Editing an antibody Fv against a cupin domain-containing protein

The target is a cupin domain-containing protein from Campylobacterales: MNIFENLNIPKVGENFEALYEKDGILIERIISSDTPDIKEYSQPYDEWLVLLKGEATLEINHEMILLEVGDTKLIKKDTPHKVISTKKGTIWLCIHLKNR

The starting Fv, with VH and VL each numbered sequentially, is: VH: QVQLKQSGPGLVQPSQSLSITCTVSGFSLTSGGVHWVRQSPGKGLEWLGVIWSDGEKNYNTPFTSRLSINKDNSKSQVFFKMNSLQSNDTAIYYCARGLDSGDRSMYYWGQGTLVTVSA VL: DILLTQSPVILSVSPGERVSFSCRASQSVVVVLHWYQQRTNGSPRLLIKYAKKSVDGIPSRFSGSGSGTDFTLSINSVESEDIADYYCQQAFKYPFTFGAGTKLELK

Predicted complex (target, then binder):
């Protein structure tokens, strides 16, 4: 499986695809449109991400963060965050650490 | 429903302190920040600062030495205090908040407090 | 500080016309630009957030566009209740700042 192939770019928001889920670990591929929902998320577990293609702006807690290809970010549990802006076809790899 | 109600004095003498209490109902102070904005004929709308849900604060630079924003989550109150008022501090002062925790837009507004700094 | 320049200072239009308000930022604010309406003796009212996102309770005749430094608020068919001042606000970088406003009046 190649993470850059068989893309389904949504017209709005993001498309979430589980790549692996076992023992409290969820690994997702996320594909963004150019029109994010700008919806607040807050998870009761840590989430680690890397931007693999494209460009994004996140609001984490109350700070704005620009992500370019190769940038990583750890979003600790109970931290509010939003996707503010993405380029069409932006690809994220996201790891949810639900057992900690 | 969400409401922001402001209380505090309207007339302040020069060099005195201004205190305004913003009481929030229908929403928790642990779920969103509260911003303060003033409006005057000379300077228009001016963002003064914010206290976030986690207690972190950001102040507009000219006000950092004389502005203090604090809150009591259990009473749903935000306290605005500004020291050393002068005539150019005459304005309508508002508290405001957004729809969610990190929101930097201001959807809910208090009724405003007209503050006049007498000569 | 990011300076927001609104133009024109005054817009005079007839009911039913389309009108556009301009806001230009001194540096990029990405899409973190909000629009407010203020009627006489009222508190500001949020119309559009994040350049183009709709806000609950706002008539569909209001729309926004733009990114980076150049932003537009539009009313596609002006009504008499739209007489007000209109402000843009950037919230990308502290301190948050407002434009000086554009006054909408009817001919």
């Amino acid at each position: 499986m190649n993470i850059f192939e068989n893309l389904n770019i949504p017209k709005v928001g993001e498309n979430f695809e589980a790549l692996y889920e076992k023992d409290g670990i969820l690994i997702e591929r996320i594909i963004s449109s150019d029109t994010p929902d700008i919806k607040e998320y807050s998870q009761p577990y840590d989430e680690w991400l890397v931007l693999l293609k494209g460009e994004a702006t996140l609001e984490i807690n109350h700070e704005m963060i620009l992500l370019e290809v190769g940038d990583t970010k750890l979003i600790k549990k109970d931290t509010p965050h939003k996707v503010i802006s993405t380029k069409k076809g932006t690809i994220w790899l996201c790891i949810h650490l639900k057992n900690r | 429903q969400v409401q922001l109600k402001q209380s505090g004095p309207g007339l302040v003498q020069p060099s005195q302190s201004l205190s305004i209490t913003c009481t929030v109902s229908g929403f928790s102070l642990t779920s969103g920040g509260v911003h303060w904005v003033r409006q005057s004929p000379g300077k228009g709308l001016e963002w003064l600062g914010v206290i976030w849900s986690d207690g972190e604060k950001n102040y507009n630079t000219p006000f950092t030495s004389r502005l203090s924003i604090n809150k009591d989550n259990s009473k749903s109150q935000v306290f605005f205090k500004m020291n050393s008022l002068q005539s150019n501090d005459t304005a309508i002062y508002y508290c405001a908040r957004g729809l969610d925790s990190g929101d930097r837009s201001m959807y809910y507004w208090g009724q405003g407090t007209l503050v006049t700094v007498s000569a | 500080d990011i300076l927001l320049t609104q133009s024109p200072v005054i817009l005079s239009v007839s009911p039913g016309e389309r009108v556009s308000f301009s806001c230009r930022a001194s540096q990029s604010v990405v899409v973190v630009l909000h629009w407010y309406q203020q009627r006489t003796n009222g508190s500001p009212r949020l119309l559009i957030k994040y350049a183009k996102k709709s806000v609950d309770g706002i008539p569909s005749r209001f729309s926004g566009s733009g990114s980076g430094t150049d932003f537009t608020l539009s009313i596609n068919s002006v009504e008499s209740e739209d007489i007000a001042d209109y402000y843009c606000q950037q919230a990308f970088k502290y301190p948050f700042t407002f434009g000086a406003g554009t006054k909408l009046e009817l001919k």

All structures and binding effects here are inferred by computation, and none is observed experimentally.

We begin with VH R104K/VL F92N. In the starting design, our baseline, VH R104 forms a salt bridge with target E59, hydrogen bonds to the backbone of target H62 and lies against target M64, as does VL F92. The variant is predicted to bind the target far worse. No reliable pose emerges, and either edit could be responsible, since both shorten a side chain beside M64.

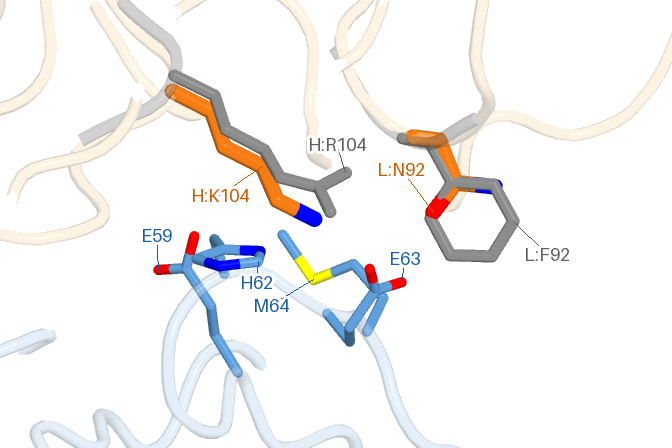
VH R104K/VL F92N laid onto the baseline pose near target E59, H62 and M64, with old side chains gray, new ones orange and target residues blue. Each close-up shows one of several predicted models, with close polar atoms joined by dashes; a bond that most other predictions lack is treated as absent in the text.

VH W52Q replaces a tryptophan that rests against target H62. This variant shows greatly reduced binding in the prediction. Its position on the target is uncertain, but a plausible reason is that histidine packs well against an aromatic face, which glutamine lacks.

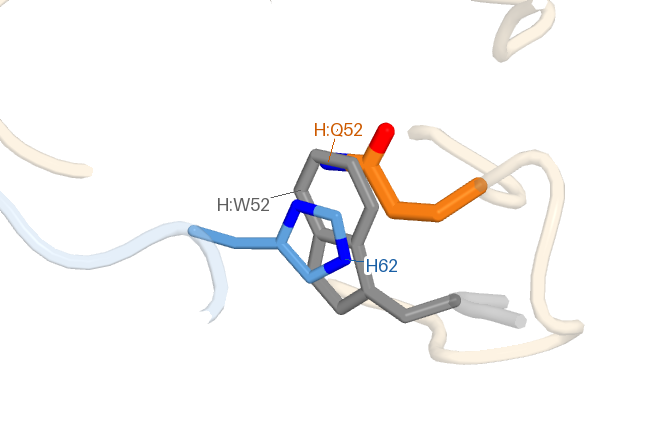
VH W52Q beside target H62.

In VH D54Y/S101D, the old D54 grazes target N61 and H62, while S101 hydrogen bonds to target E40 through both backbone and side chain. With these edits, the modelled association seems to deteriorate sharply. The complex cannot be placed with confidence. An aspartate facing E40 could be repelled, though the bulky tyrosine may also be at fault.

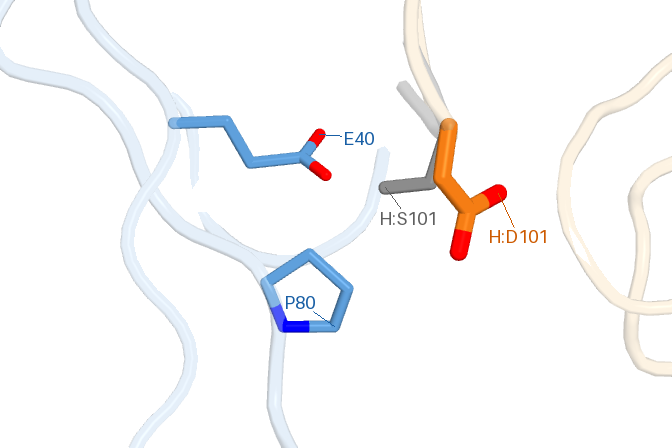
VH S101D laid onto the baseline pose near target E40 and P80.

VH R104K on its own alters the arginine that reaches target E59, H62 and M64. With it in place, the binder is predicted to underperform the baseline by a wide margin, again without a dependable pose. So this edit suffices for a large loss even with VL F92 intact. Lysine keeps the charge, but probably cannot match the way arginine's flat guanidinium group donates hydrogen bonds in several directions.

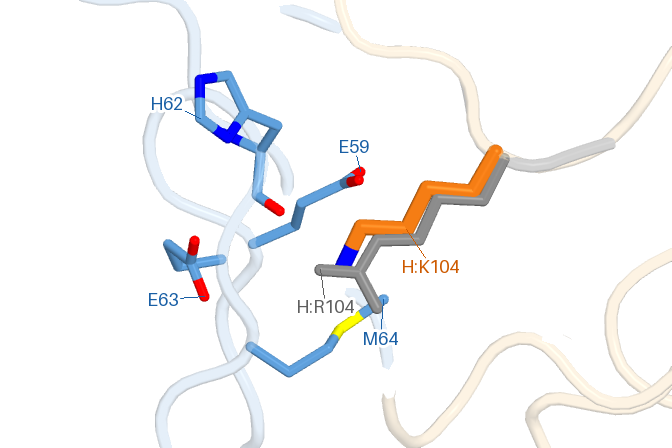
VH R104K laid onto the baseline pose near target E59, H62 and M64.

VH D103W changes an aspartate that only brushes target K82. The variant is predicted to bind worse. The tryptophan hydrogen bonds to target E40 and lies against E40, N61 and P80, but VH D100 loses its salt bridge to K82 and its proximity to the like-charged E40. The large ring may rearrange CDR-H3 at a cost its new contacts do not repay.

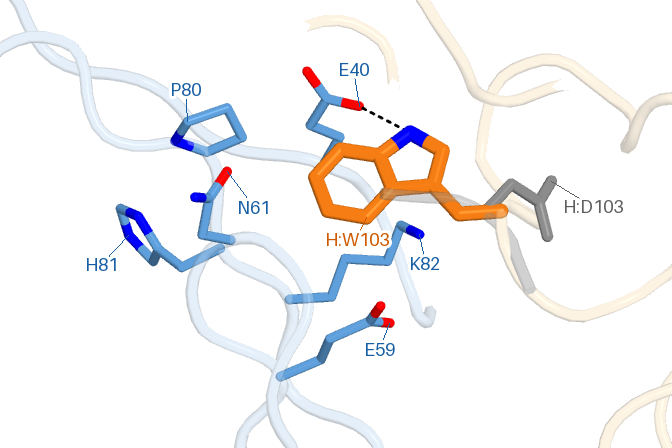
VH D103W among target E40, N61, P80 and K82.

VH D54S/VL Y50M combines an edit at the fringe of target N61 and H62 with replacement of a tyrosine that covers target I38 and I84. The variant shows much weaker predicted binding and has no trustworthy pose. Flexible methionine may cover the isoleucines less well than a rigid ring, but the serine's share is unknown.

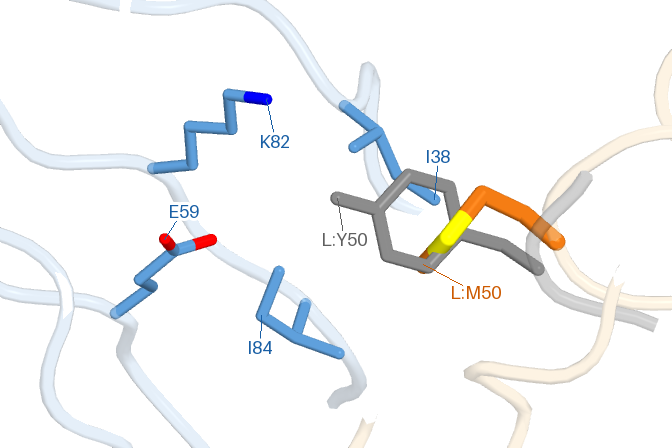
VL Y50M near target I38 and I84.

VH D103I returns to the aspartate at the edge of target K82. With this edit, the computed association seems to deteriorate, and no clear pose results. Two differently shaped hydrophobic replacements now fare worse, suggesting that the aspartate's charge, or its effect on loop shape, matters despite its scant contact.

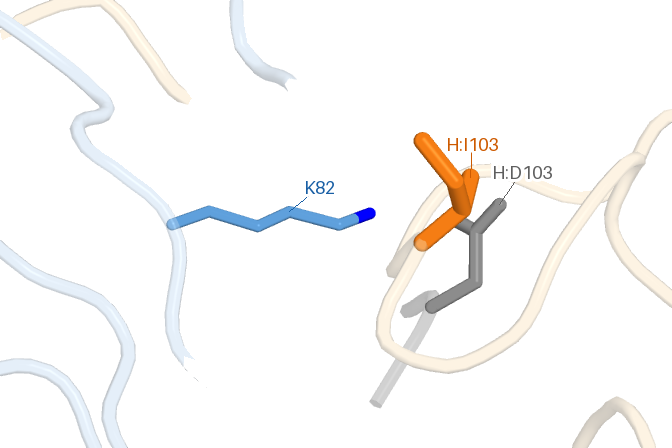
VH D103I near target K82.

VL A91S adds a hydroxyl to an alanine in marginal contact with target M64. With it in place, the binder is expected to fall short of the baseline. The pose is unresolved, and so slight an original contact does not explain the loss.

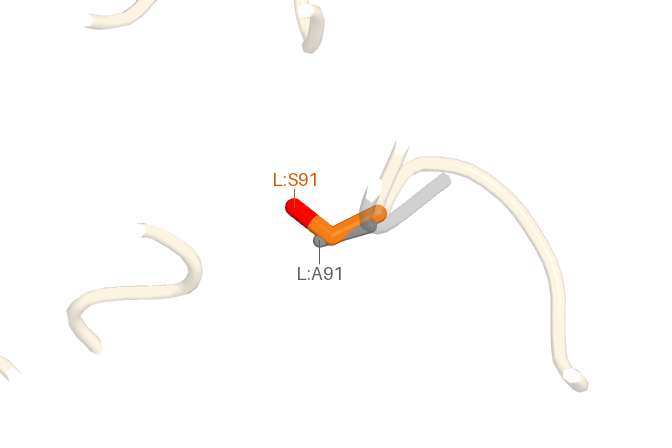
VL A91S, with no target residue close enough to be drawn.

In VH D54L/VL V32D, the old aspartate skims target N61 and H62, and the valine sits against target M64. The variant is predicted to bind far worse, with no settled pose. Burying a charge against methionine is a likely cost. However, all three replacements of VH D54 accompany large losses, each with a second edit, so that aspartate may matter too.

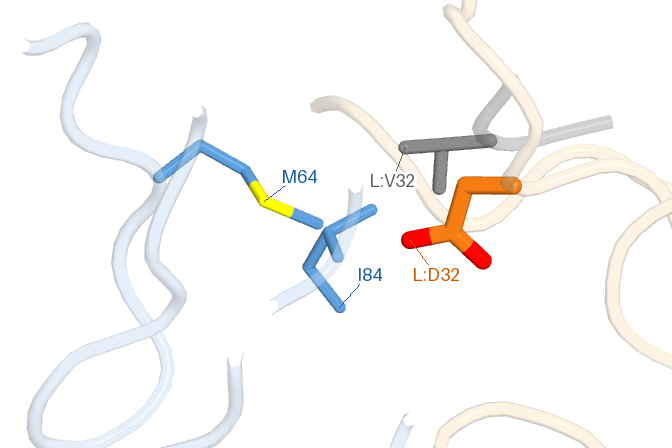
VL V32D near target M64 and I84.

VH E56Q turns a glutamate lying against target H62 into its neutral amide. The variant shows improved binding in the prediction. Q56 keeps that contact and hydrogen bonds to target N61, and VL F92 gains contact with target L66. Meanwhile, VH D100 stops packing against target E40, and the backbone hydrogen bonds from VH S101 and G102 to E40 disappear. The benefit may come from shedding a negative charge near target E59 and E63, as well as from the new bond. This variant becomes the baseline.

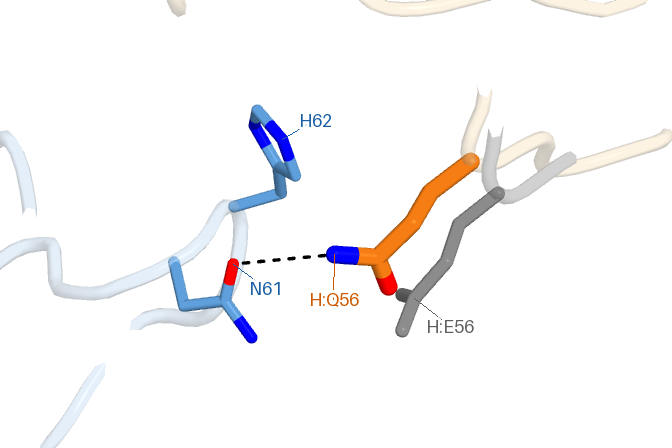
VH E56Q beside target N61 and H62.

VH G102R/VL Y94R replaces a glycine that hardly reaches target E59 and K82, and a tyrosine that hydrogen bonds to the backbone of target H62. With these edits, the modelled association seems to weaken. VH R102 hydrogen bonds to H62 and lies against it and target P80, while VL R94 keeps the backbone bond and forms a salt bridge with target E63. Yet VH R104 loses its packing and salt bridge with E59, which may outweigh these additions.

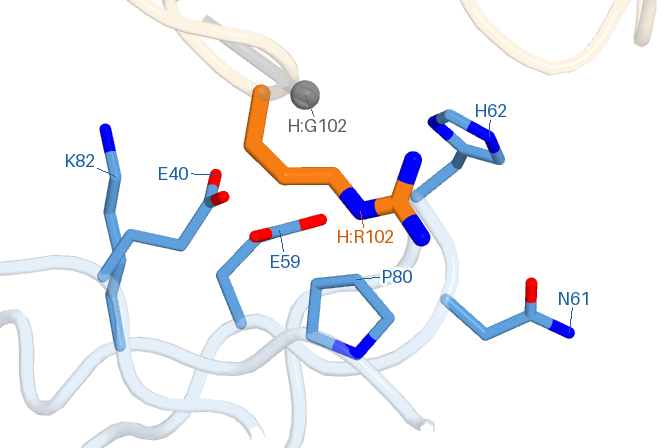
VH G102R among target E59, H62, P80 and K82.

In VH L29H/N58H, the leucine has no lasting contact with the target, and the asparagine just reaches target E63. With both edits in place, the binder appears to match the baseline in predicted binding. Neither histidine engages the target steadily, which fits the neutral result, although VL F92 loses target L66. The baseline stays.

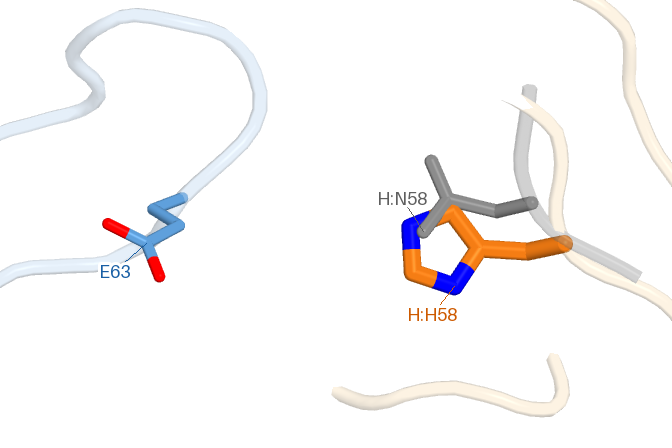
VH N58H near target E63.

VH W52Y/Q56S changes two residues that lie against target H62, the glutamine also bonding to target N61. The variant is predicted to bind about as well. Y52 still packs against H62, whereas S56 scarcely reaches it and gives up the N61 bond. VH D100 and the backbone of VH G102 regain contact with target E40, perhaps compensating. Set beside VH W52Q, this suggests that position 52 needs an aromatic ring, not necessarily tryptophan. The edits are not kept.

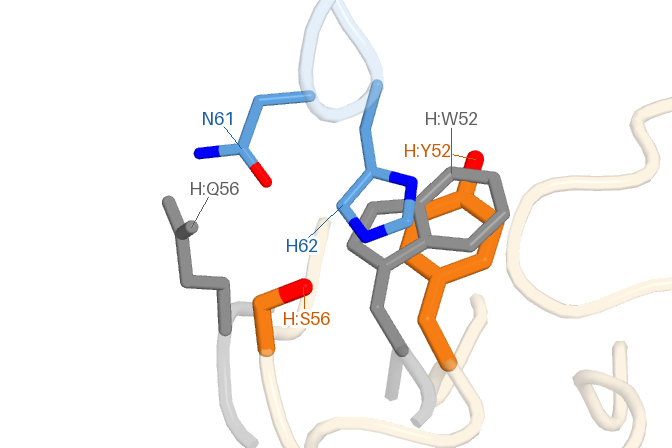
VH W52Y/Q56S beside target N61 and H62.

In VH D100Y/VL Y94W, the aspartate now only grazes target K82, and the tyrosine bonds to the backbone of target H62. The variant shows severely reduced predicted binding and no credible pose. Tryptophan lacks the tyrosine's hydroxyl, and both new residues are bulkier, so either a lost bond or crowding could be responsible.

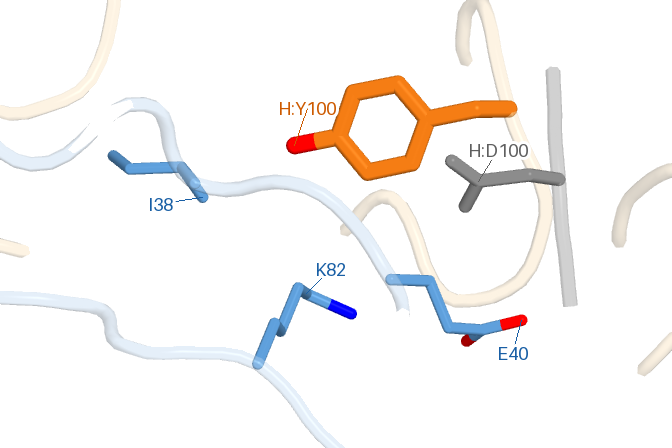
VH D100Y near target I38, E40 and K82.

VH N58H/VL V31I pairs the edit at the margin of target E63 with enlargement of a valine that touches target I84. With these edits, the computed association seems to improve. This time VH H58 hydrogen bonds to E63, and VL I31 maintains the I84 contact. The new bond and a fuller hydrophobic fit could both help, but neither edit is tested alone, and N58H brings no gain when paired with VH L29H. Both edits join the baseline.

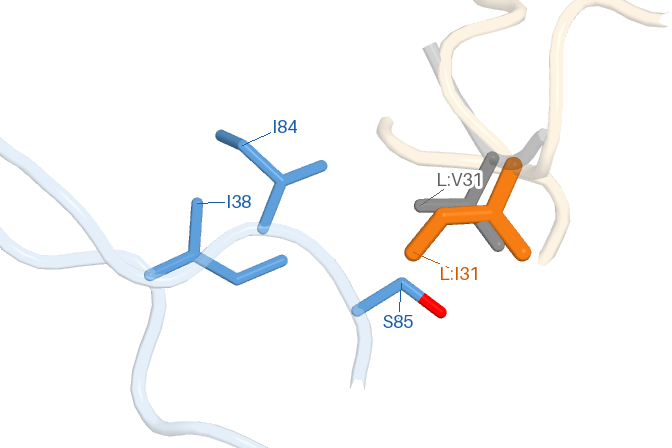
VL V31I near target I38, I84 and S85.

VL V30A/Y50L trims a valine lightly touching target T57 and S85 and replaces the tyrosine resting on target I38. With the pair in place, the binder is predicted to fall far below the baseline. A30 only skims T57, L50 contacts target I84 instead of I38, and the backbone of VH S101 gains a hydrogen bond to target K82. As with VL Y50M, losing the ring over I38 is a plausible cause, though again a second edit is present.

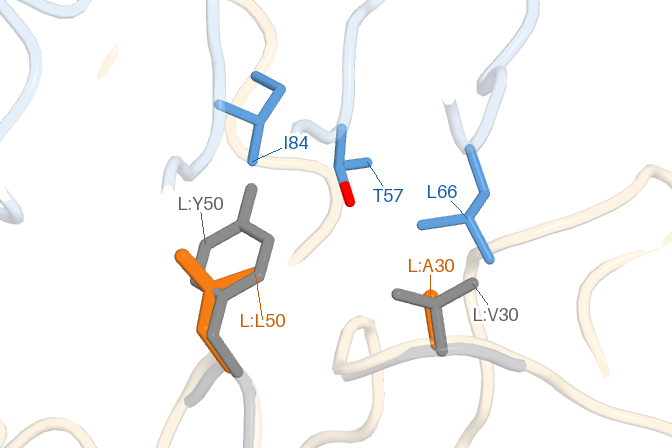
VL V30A/Y50L near target T57, L66 and I84, with the old binder laid onto the new pose.

In VL F92W/Y94T, the phenylalanine lies on target M64, while the tyrosine bonds to the backbone of target H62 and leans on target E63. The variant is predicted to bind far worse. W92 spreads across target T57, M64 and L66, and VH D100 regains its salt bridge with target K82. However, T94 makes no steady contact, and VH H58 loses its bond to E63. The weakened hold around H62 and E63 probably costs more than the larger ring supplies.

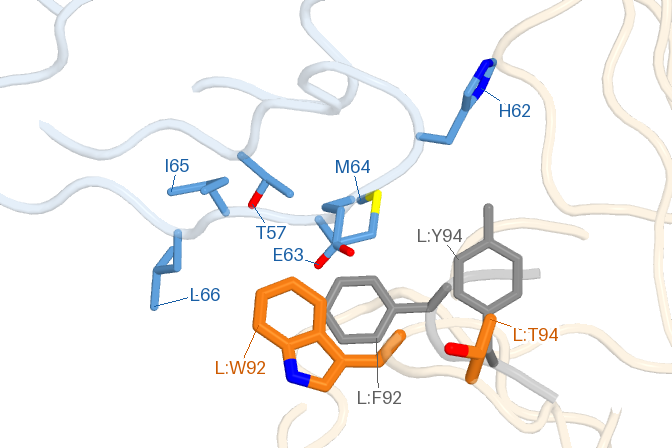
VL F92W/Y94T near target T57, H62, E63, M64 and L66.

VL K52S/K53R changes two lysines: K52 has no stable target contact, and K53 brushes target P36, D37 and I38. The variant shows improved predicted binding. R53 hydrogen bonds to the backbone of P36 and lies against I38, while S52 stays clear of the target. Arginine's reach and hydrogen bonding offer a likely explanation, although the serine could contribute indirectly. Both edits are kept.

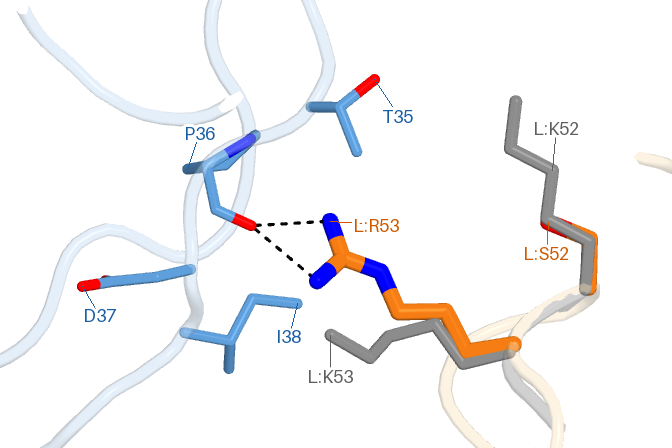
VL K52S/K53R near target P36, D37 and I38.

The best design therefore carries VH E56Q/N58H and VL V31I/K52S/K53R. It is predicted to bind far better than the start, with moderate confidence in the modelled interface.

Its sequence is: VH: QVQLKQSGPGLVQPSQSLSITCTVSGFSLTSGGVHWVRQSPGKGLEWLGVIWSDGQKHYNTPFTSRLSINKDNSKSQVFFKMNSLQSNDTAIYYCARGLDSGDRSMYYWGQGTLVTVSA VL: DILLTQSPVILSVSPGERVSFSCRASQSVVIVLHWYQQRTNGSPRLLIKYASRSVDGIPSRFSGSGSGTDFTLSINSVESEDIADYYCQQAFKYPFTFGAGTKLELK

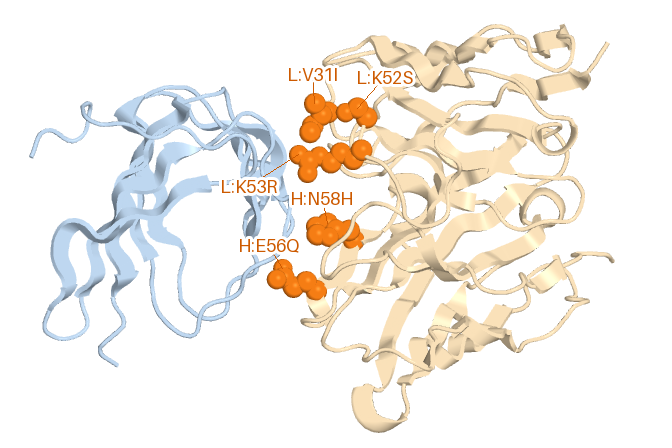
The whole final complex, with the target pale blue, the binder pale orange and side chains that differ from the start as orange spheres.

The predictions favor a binder centered on the target's stretch from E59 to M64. The clearest preferences are arginine at VH 104, bridging to E59 and bonding to the H62 backbone, and an aromatic ring at VH 52 against H62. Neutral glutamine at VH 56 is favored over glutamate and can bond to target N61. With less direct support, the predictions favor histidine at VH 58 for target E63, tyrosine at VL 94 for H62 and E63, and aspartate at VH 54, which bonds to H62 in the final model.

Around this center, the models favor nonpolar cover: VL V32 and F92 on target M64, with F92 extending to L66, VL I31 on target I84 and S85, and VL Y50 on target I38. VL R53 adds a bond to the backbone of target P36, while VH S101 and G102 bond to target E40 and K82, respectively.

The predictions argue against lysine at VH 104, glutamine at VH 52, hydrophobic replacements for VH D103 and serine at VL 91. Paired edits also caution against placing acids beside target E40 or M64, removing the ring at VL 50, or adding contacts at the expense of those already holding target E59, H62 and E63.